A minibinder against a Flavobacteriaceae ribosome-associated protein

The starting design was a 91-residue minibinder that laid its second and third helices against a sigma-54 modulation protein-like ribosome-associated protein from Flavobacteriaceae, or possibly one domain of it. All structures and binding effects described here were computed, not measured.

Target sequence: METIFEFVNIDKSENLEAFTQKKLNKLETKYDWIVRANIFFKRDENKKPNGYITEVRLSAPGPEIFAQSDENSFEASIAETTRDLDRQCEKRKAKMSTH

Starting binder sequence: MKLSVETQKKILRESIKSQEKFLLEAAREYLKNPANKKEFIYIVKVLAKRLFKKLKKVKTQEEFEEIYRKAALIGKMLIQFFKDLLEKEAQ

Computed backbone of the complex, before any changes:
């Protein structure tokens, strides 16, 4: 899948990109109908110790699949967001099963 | 006797192309919005291209059946999307 990263109020991080890409690669293995992921990293310092926000939008057949999490680290919010995406992708796939 | 794997690949390739054309025509009203058109065309063409690339590598019946199931799933998702859109517009 094509991945597009955007960093808002934080410096670009190759480590965050690599960690997120690893999670998305696993997701693509399960759901090879995902075409593109737009990943958005935000930091809201007013929400300490939380405010590490990860947003992902998946382009796929049908409506866009969206997930967002606000946690106390980017690694935690990436993990929760990708877990949410996995649940939504599985639901869409299961809805199309005929058995 | 069943058709050869190579013949099945040819038939599936033509079916994917026909389905792509049909979906673009059936979505005419939805596609009047330029943003909807651009996004839909991108998704359909990327998925078709991936399926064609996978079909090139298929040598065995088991490999073909796996790709066929993936194509069927994608087709169902796209058809259901249009069914949902048409039902909304009929309201």
């Amino acid at each position: 899948m094509e991945t597009i990263f955007e960093f808002v109020n934080i410096d670009k991080s190759e480590n965050l990109e690599a960690f997120t890409q690893k999670k998305l690669n696993k997701l693509e293995t399960k759901y090879d109908w995902i075409v593109r992921a737009n990943i958005f990293f935000k930091r809201d310092e007013n929400k300490k110790p939380n405010g590490y926000i990860t947003e992902v939008r998946l382009s796929a057949p049908g409506p866009e699949i969206f997930a967002q999490s606000d946690e106390n680290s980017f690694e935690a919010s990436i993990a929760e967001t990708t877990r949410d995406l996995d649940r939504q992708c599985e639901k869409r796939k299961a809805k199309m099963s005929t058995h | 006797m069943k058709l050869s794997v190579e013949t099945q690949k040819k038939i599936l390739r033509e079916s994917i192309k026909s389905q792509e054309k049909f979906l673009l025509e059936a979505a005419r009203e939805y596609l009047k919005n330029p943003a909807n058109k651009k996004e839909f065309i991108y998704i359909v063409k990327v998925l078709a291209k991936r399926l064609f690339k996978k079909l090139k590598k298929v040598k065995t019946q088991e490999e073909f059946e796996e790709i066929y199931r993936k194509a069927a799933l994608i087709g169902k998702m796209l058809i259901q999307f249009f069914k949902d859109l048409l039902e909304k517009e009929a309201q």

On the binder's second helix, Ile43, Val46 and Leu47 covered a nonpolar patch formed by the target's Trp33, Val35, Ala60 and Pro61, with polar contacts around it. The third helix ran past the target's Trp33, its Pro61 loop and a helix bearing Arg92 and Met96. Each variant was made from the running best and compared with it. Below, replaced residues belong to the binder and the residues they touched to the target.

The first variant, Leu47Phe, changed a second-helix leucine that lay against Trp33, Val35 and Pro61. Its predicted effect on binding was strongly unfavorable. The binder could no longer be placed reliably, probably because a rigid aromatic ring was too bulky for this space.

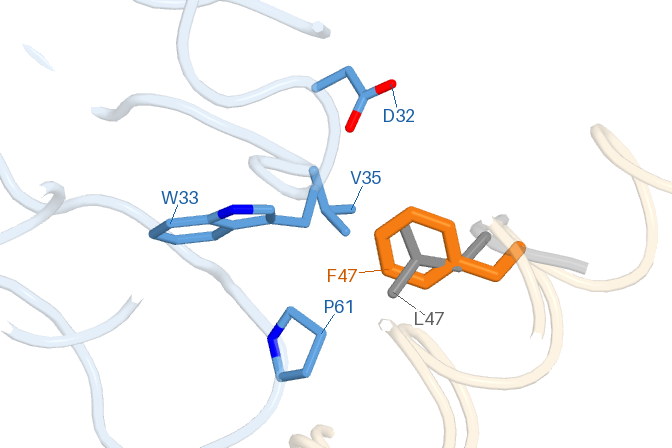
Leu47Phe near the target's Trp33, Val35 and Pro61, with the old side chain gray, the new one orange and target residues blue. In every panel, a dashed line is a polar contact in that particular model; a bond that most other predictions lack is treated as absent in the text.

Leu73Val and Lys76Ala together changed two third-helix residues that rested on Met96. Predicted binding deteriorated. Both shorter side chains only grazed the methionine, suggesting that covering it takes some reach, although the loss could not be assigned to either replacement.

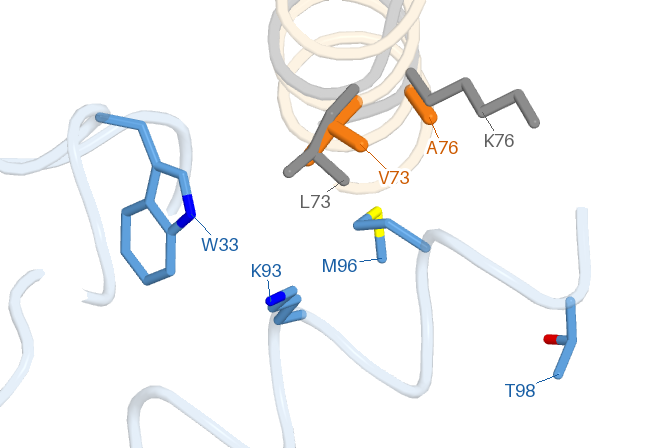
Leu73Val and Lys76Ala with the target's Trp33, Lys93, Met96 and Thr98.

Leu47Met returned to the leucine beside Trp33, Val35 and Pro61. It was flagged for a predicted affinity gain and became the running best. Methionine kept Trp33 and Pro61, while the binder's Ile43 took up Val35. Elsewhere, the binder's Phe81 shifted from Pro63 to Pro61, and its Glu39 lost a hydrogen bond to Ser59. A flexible nonpolar chain may have let the helices settle in a way that a ring could not.

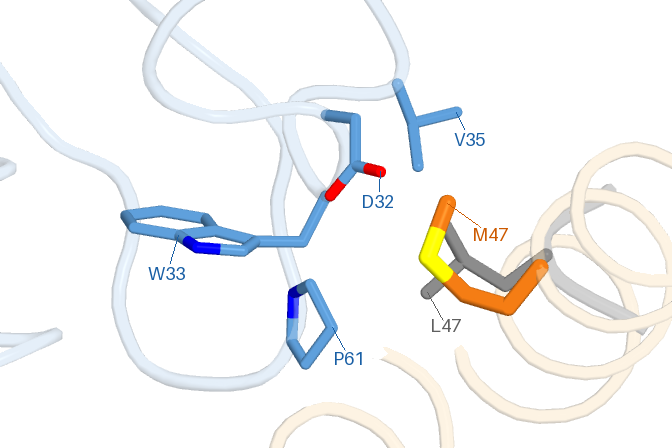
Leu47Met with the target's Asp32, Trp33, Val35 and Pro61.

The next variant paired Lys76Thr with Met77Leu on the third helix. The lysine had hydrogen-bonded to the backbone of His99, and the methionine lay among Trp33, Pro61, Arg92 and Met96. The pair was computed to be highly unfavorable. Threonine touched Met96 but lacked the hydrogen bond, while leucine kept the methionine's partners. This variant alone could not separate the lost bond from the altered shape.

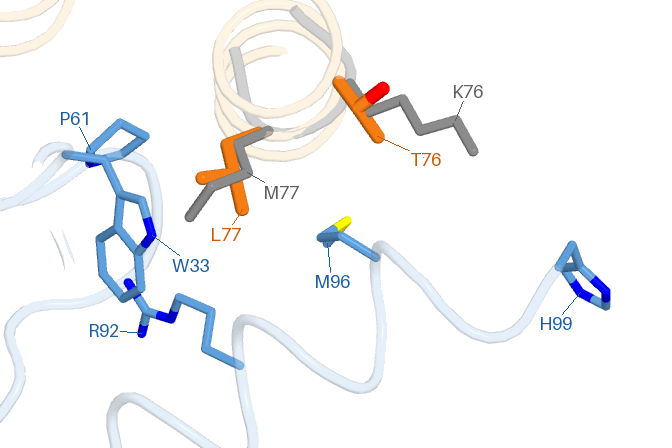
Lys76Thr and Met77Leu with the target's Trp33, Pro61, Arg92, Met96 and His99.

Ile43Leu and Leu78Gln approached Pro61 from different helices. Ile43 had touched Val35, Ala60 and Pro61, and Leu78 the proline alone. Modelled binding deteriorated sharply, and no dependable arrangement of the complex emerged. Either moving a branch point or bringing a polar amide to this nonpolar patch could have been responsible.

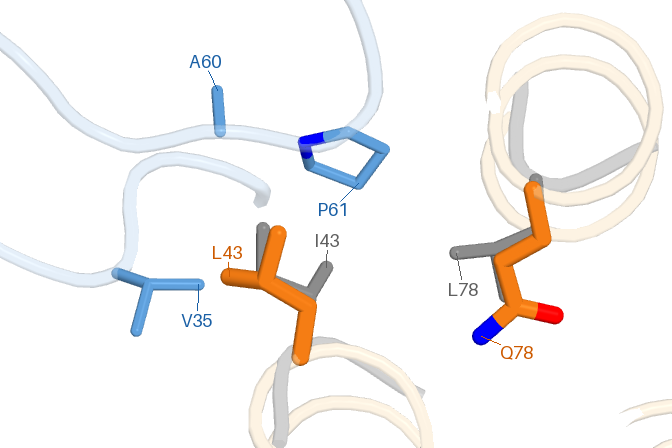
Ile43Leu and Leu78Gln with the target's Val35, Ala60 and Pro61.

Arg50Lys changed a second-helix arginine that formed a salt bridge with Glu28 and hydrogen bonds to the backbone of Asp32, Ile34 and Val35. The prediction flagged a large affinity loss. The binder's position became uncertain even though the charge was preserved. Arginine's flat guanidinium group can engage several backbone carbonyls at once, an arrangement that lysine's amine probably could not reproduce.

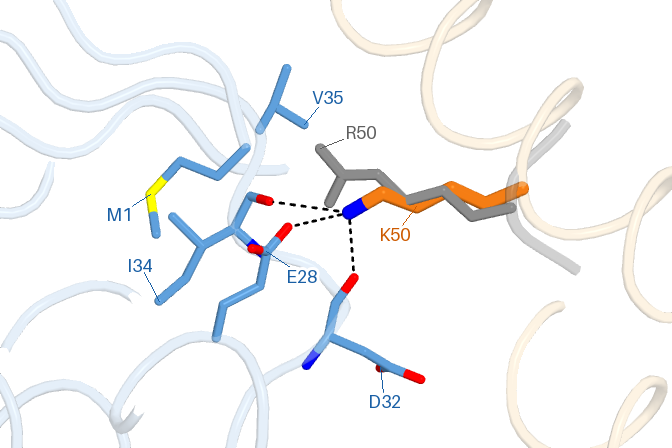
Arg50Lys with the target's Glu28, Asp32, Ile34 and Val35.

Phe81His replaced the third-helix ring that lay over Pro61 and Gly62. The predicted effect was unfavorable. Histidine kept those contacts and added a hydrogen bond to the Gly62 backbone. That bond apparently did not make up for a smaller, more polar ring, which costs more to strip of water.

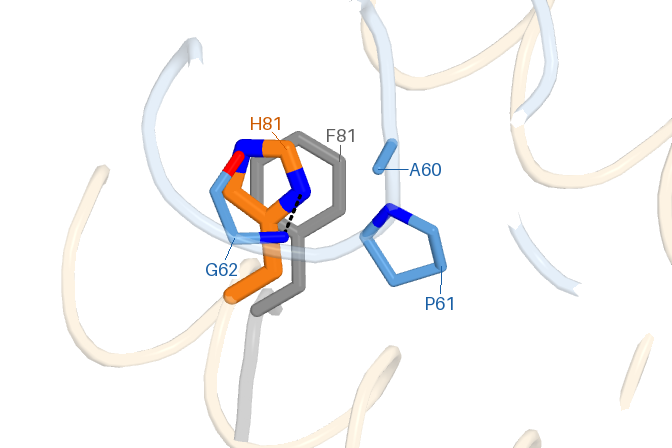
Phe81His with the target's Ala60, Pro61 and Gly62.

Tyr42Phe and Arg50Gln were made together on the second helix. The tyrosine had hydrogen-bonded to Glu2 and touched Val35, and the arginine had held Glu28 and the nearby backbone. Computed binding deteriorated greatly, leaving no trustworthy placement. Phenylalanine lacks the hydroxyl, and glutamine lacks arginine's charge and reach. Given the lysine result, losing the arginine might have sufficed, so the hydroxyl's own value remained unknown.

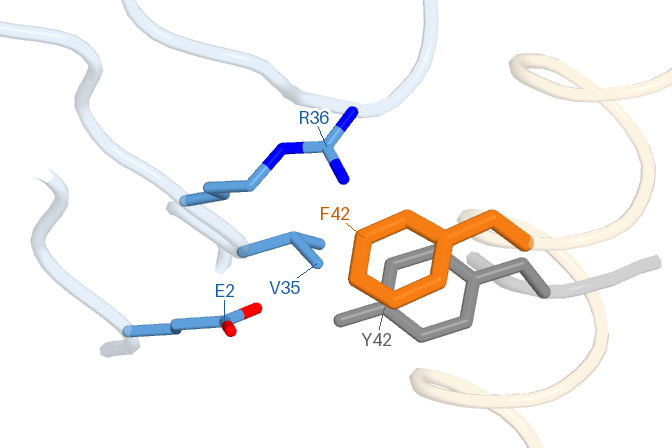
Tyr42Phe with the target's Glu2, Val35 and Arg36.

Phe81Trp revisited the ring over Pro61 and Gly62. It was flagged for a predicted gain in affinity and joined Met47 in the running best. Tryptophan touched the same residues, while the binder's Tyr42 gained a hydrogen bond to Arg36 and its Lys54 lost a packing contact with Asp32. Taken with histidine, this suggested that the loop favors a broad, largely nonpolar ring, which can lie flat against proline and the exposed backbone of glycine.

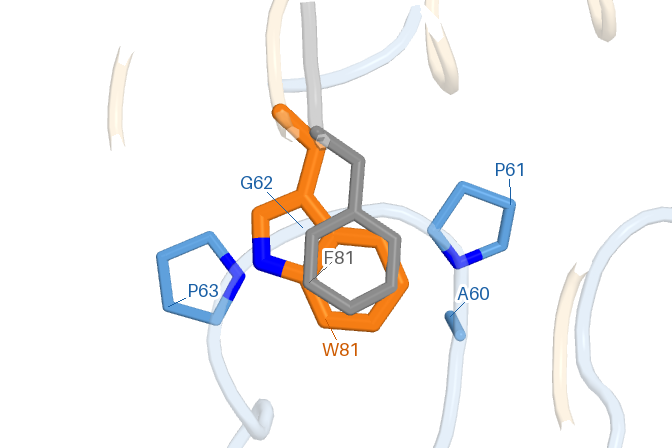
Phe81Trp with the target's Ala60, Pro61, Gly62 and Pro63.

Glu66Asp and Ile79Thr altered third-helix residues that had no lasting contact with the target. Together they had essentially no predicted effect, and the running best was retained. Neither new side chain engaged the target, which probably explains the tolerance.

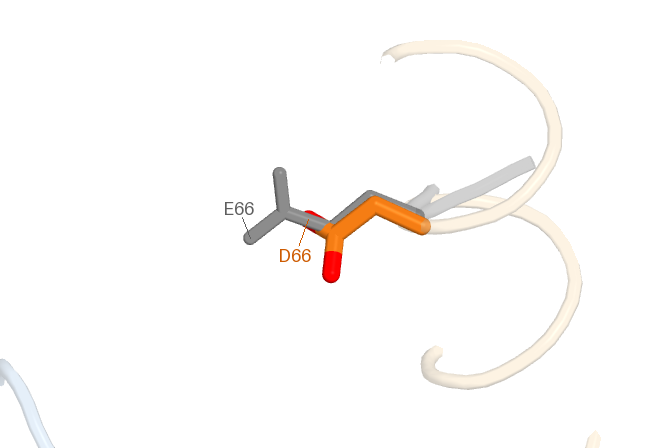
Glu66Asp, with no target residue close enough to be drawn.

Leu73Arg changed the leucine resting on Met96. Predicted binding deteriorated severely. The arginine scarcely met the methionine, much as valine had earlier. Length alone was therefore not enough, and the position seemed to need nonpolar bulk at about leucine's reach.

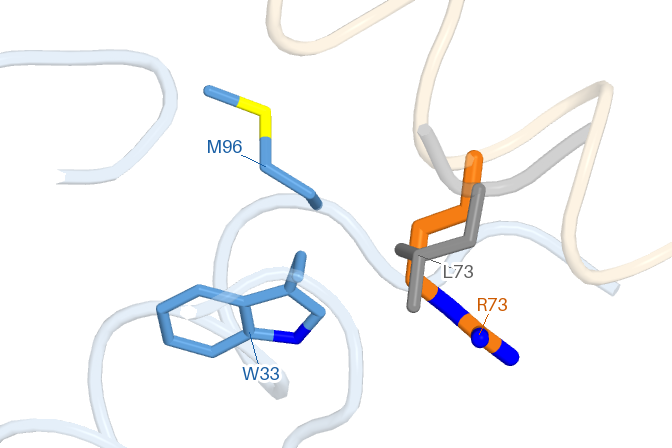
Leu73Arg with the target's Trp33 and Met96.

Met77Ile replaced the methionine set among Trp33, Pro61, Arg92 and Met96. It was flagged for a major loss of predicted affinity. Isoleucine held Pro61 and Met96 but lost Trp33 and Arg92. Being shorter and branched near the backbone, it probably could not span this pocket.

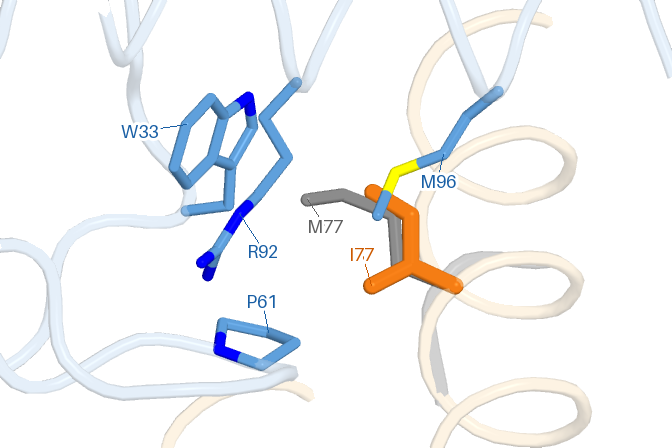
Met77Ile with the target's Trp33, Pro61, Arg92 and Met96.

Met77Leu was then tried alone in the same pocket. It was predicted to be strongly unfavorable. Leucine kept all the methionine's partners, and the binder's Glu39 even gained a salt bridge to Arg36, so the contacts did not explain the result. Both branched replacements may have fitted less well than a slender, flexible chain. This replacement might also account for much of the earlier loss alongside Lys76Thr.

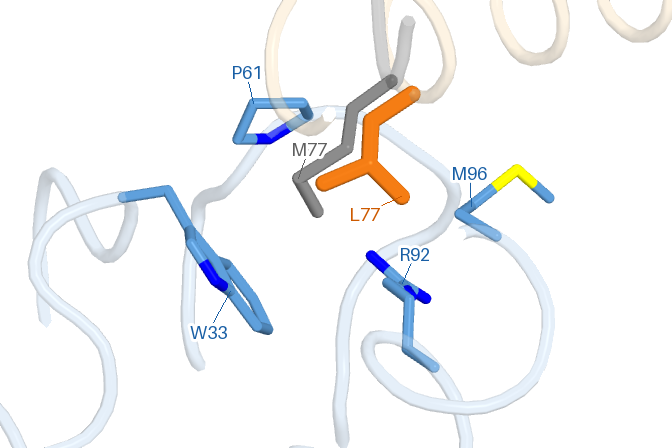
Met77Leu with the target's Trp33, Pro61, Arg92 and Met96.

Lys76Tyr changed a lysine that, in the running best, only brushed Met96 and His99. Modelled binding deteriorated. Tyrosine made fuller contact with both, while the binder's Lys70 stopped packing against Asp32. The cause was unclear, but added contact at this edge did not by itself improve the prediction.

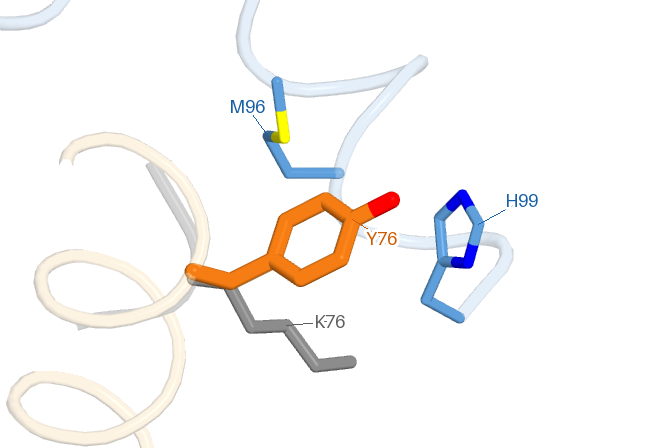
Lys76Tyr with the target's Met96 and His99.

Ile43Arg replaced the isoleucine that now touched Val35, Ser59 and Pro61. The flag was for a large predicted loss of affinity, with no reliable position for the binder. A long, charged side chain was probably hard to accommodate in this close-fitting, mostly nonpolar site.

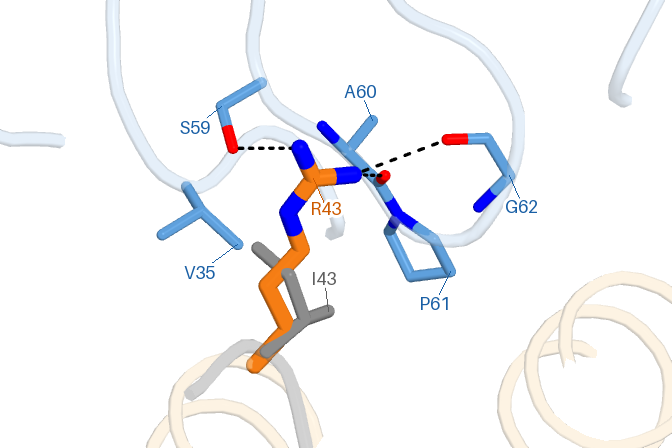
Ile43Arg with the target's Val35, Ser59, Ala60, Pro61 and Gly62.

Glu39Trp changed a second-helix glutamate that was only lightly in touch with Ser59. The computed effect was unfavorable. Tryptophan lay against Arg36 and Ser59, but the binder's Tyr42 lost its hydrogen bond to Arg36. The ring may have disturbed that polar arrangement, and it also removed a negative charge from beside the arginine.

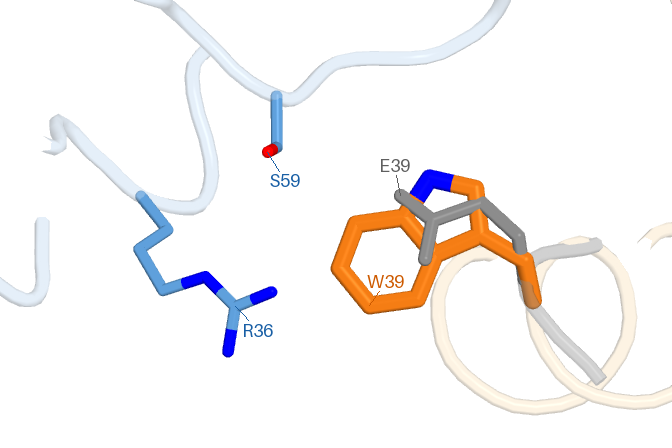
Glu39Trp with the target's Arg36 and Ser59.

Met47Leu and Ile67Glu came together. The methionine had touched Trp33 and Pro61, while the isoleucine, on the third helix, had no steady partner on the target. Predicted binding improved, and this variant, which retained Trp81, became the running best. Leucine regained Val35, and Glu67 stayed clear of the target. The binder's Glu39 formed a salt bridge with Arg36, and its Tyr42 switched its hydrogen bond from Arg36 to Glu2. Neither replacement could be credited alone. Methionine had earlier outperformed leucine, so either the preference depended on the surrounding residues or Glu67 helped indirectly, perhaps by stabilizing the binder.

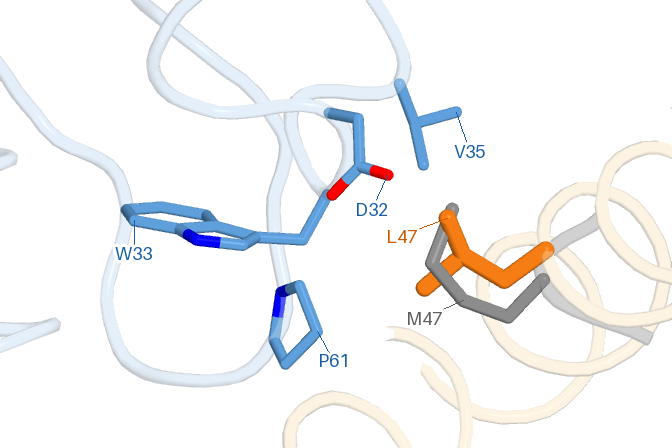
Met47Leu with the target's Asp32, Trp33, Val35 and Pro61.

Leu78Gln, now on its own, changed the third-helix leucine against Pro61. It was flagged for a steep drop in predicted affinity, and the complex could not be modelled with confidence. A proline ring offers an amide no hydrogen-bonding partner, so glutamine was probably buried without compensation. It may also have weakened the binder's own core.

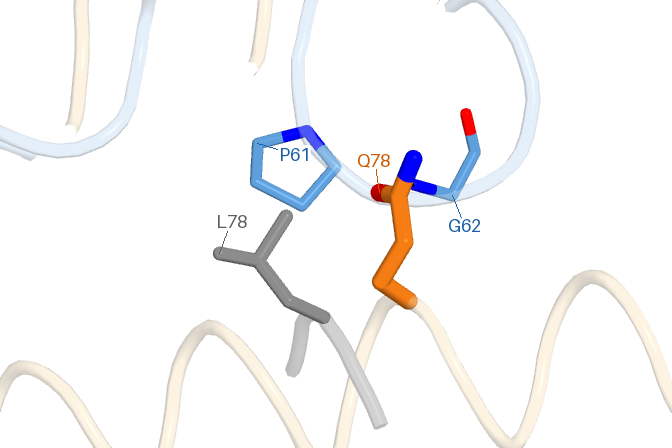
Leu78Gln with the target's Pro61 and Gly62.

Ile43Leu was also tried alone, at a position touching Val35, Ser59, Ala60 and Pro61. The prediction was strongly unfavorable. Leucine kept the nonpolar partners but lost Ser59, while the binder's Ile74 gained contact with Trp33. These modest shifts hardly explained so large a loss. With arginine also faring badly, the site appeared to need isoleucine's shape as well as its nonpolar character. Each half of the earlier pairing with Leu78Gln had thus been damaging by itself.

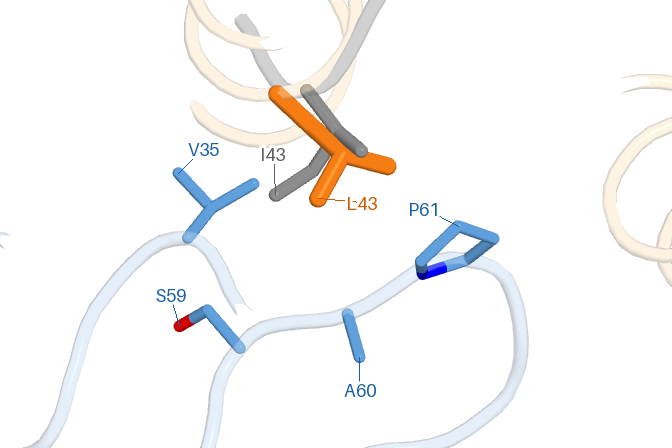
Ile43Leu with the target's Val35, Ser59, Ala60 and Pro61.

The best design overall was the variant made by Met47Leu and Ile67Glu. With position 47 back at leucine, it differed from the start only by Ile67Glu and Phe81Trp. Its predicted binding was far better than that of the starting design, and its interface was modelled with confidence.

Final binder sequence: MKLSVETQKKILRESIKSQEKFLLEAAREYLKNPANKKEFIYIVKVLAKRLFKKLKKVKTQEEFEEEYRKAALIGKMLIQWFKDLLEKEAQ

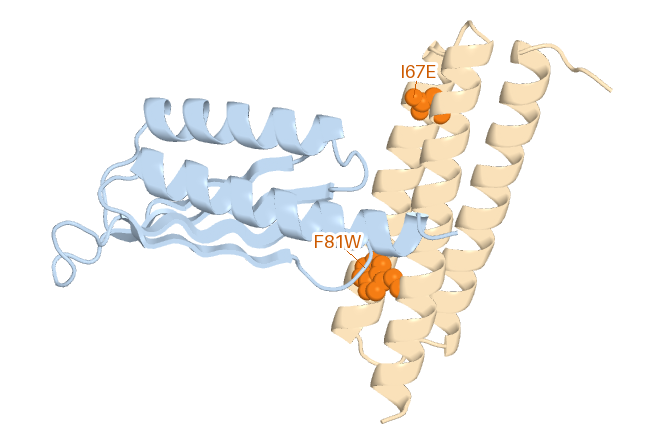
The final complex, with the target pale blue, the binder pale orange and the side chains changed by Ile67Glu and Phe81Trp as orange spheres.

For this target, the predictions favored closely fitted nonpolar side chains around its Trp33, Val35, Pro61 and Met96. On the binder, that meant isoleucine at 43, leucine or methionine at 47, leucine at 73 and 78, unbranched methionine at 77, and tryptophan at 81 over the target's Pro61 and Gly62. Among the polar contacts, they favored arginine at 50 to hold the target's Glu28 and nearby backbone. Glutamate at 39 and lysine at 76 outperformed their aromatic replacements, while Tyr42 and Glu67 were part of the best design without being tested alone.

The predictions argued against charged or strongly polar groups on the nonpolar patch, phenylalanine at 47, and the assumption that a chemically similar side chain is a safe substitute. At binder positions 43, 50 and 77, shape appeared to matter as much as chemical class, and elsewhere an extra contact or hydrogen bond did not guarantee better predicted binding.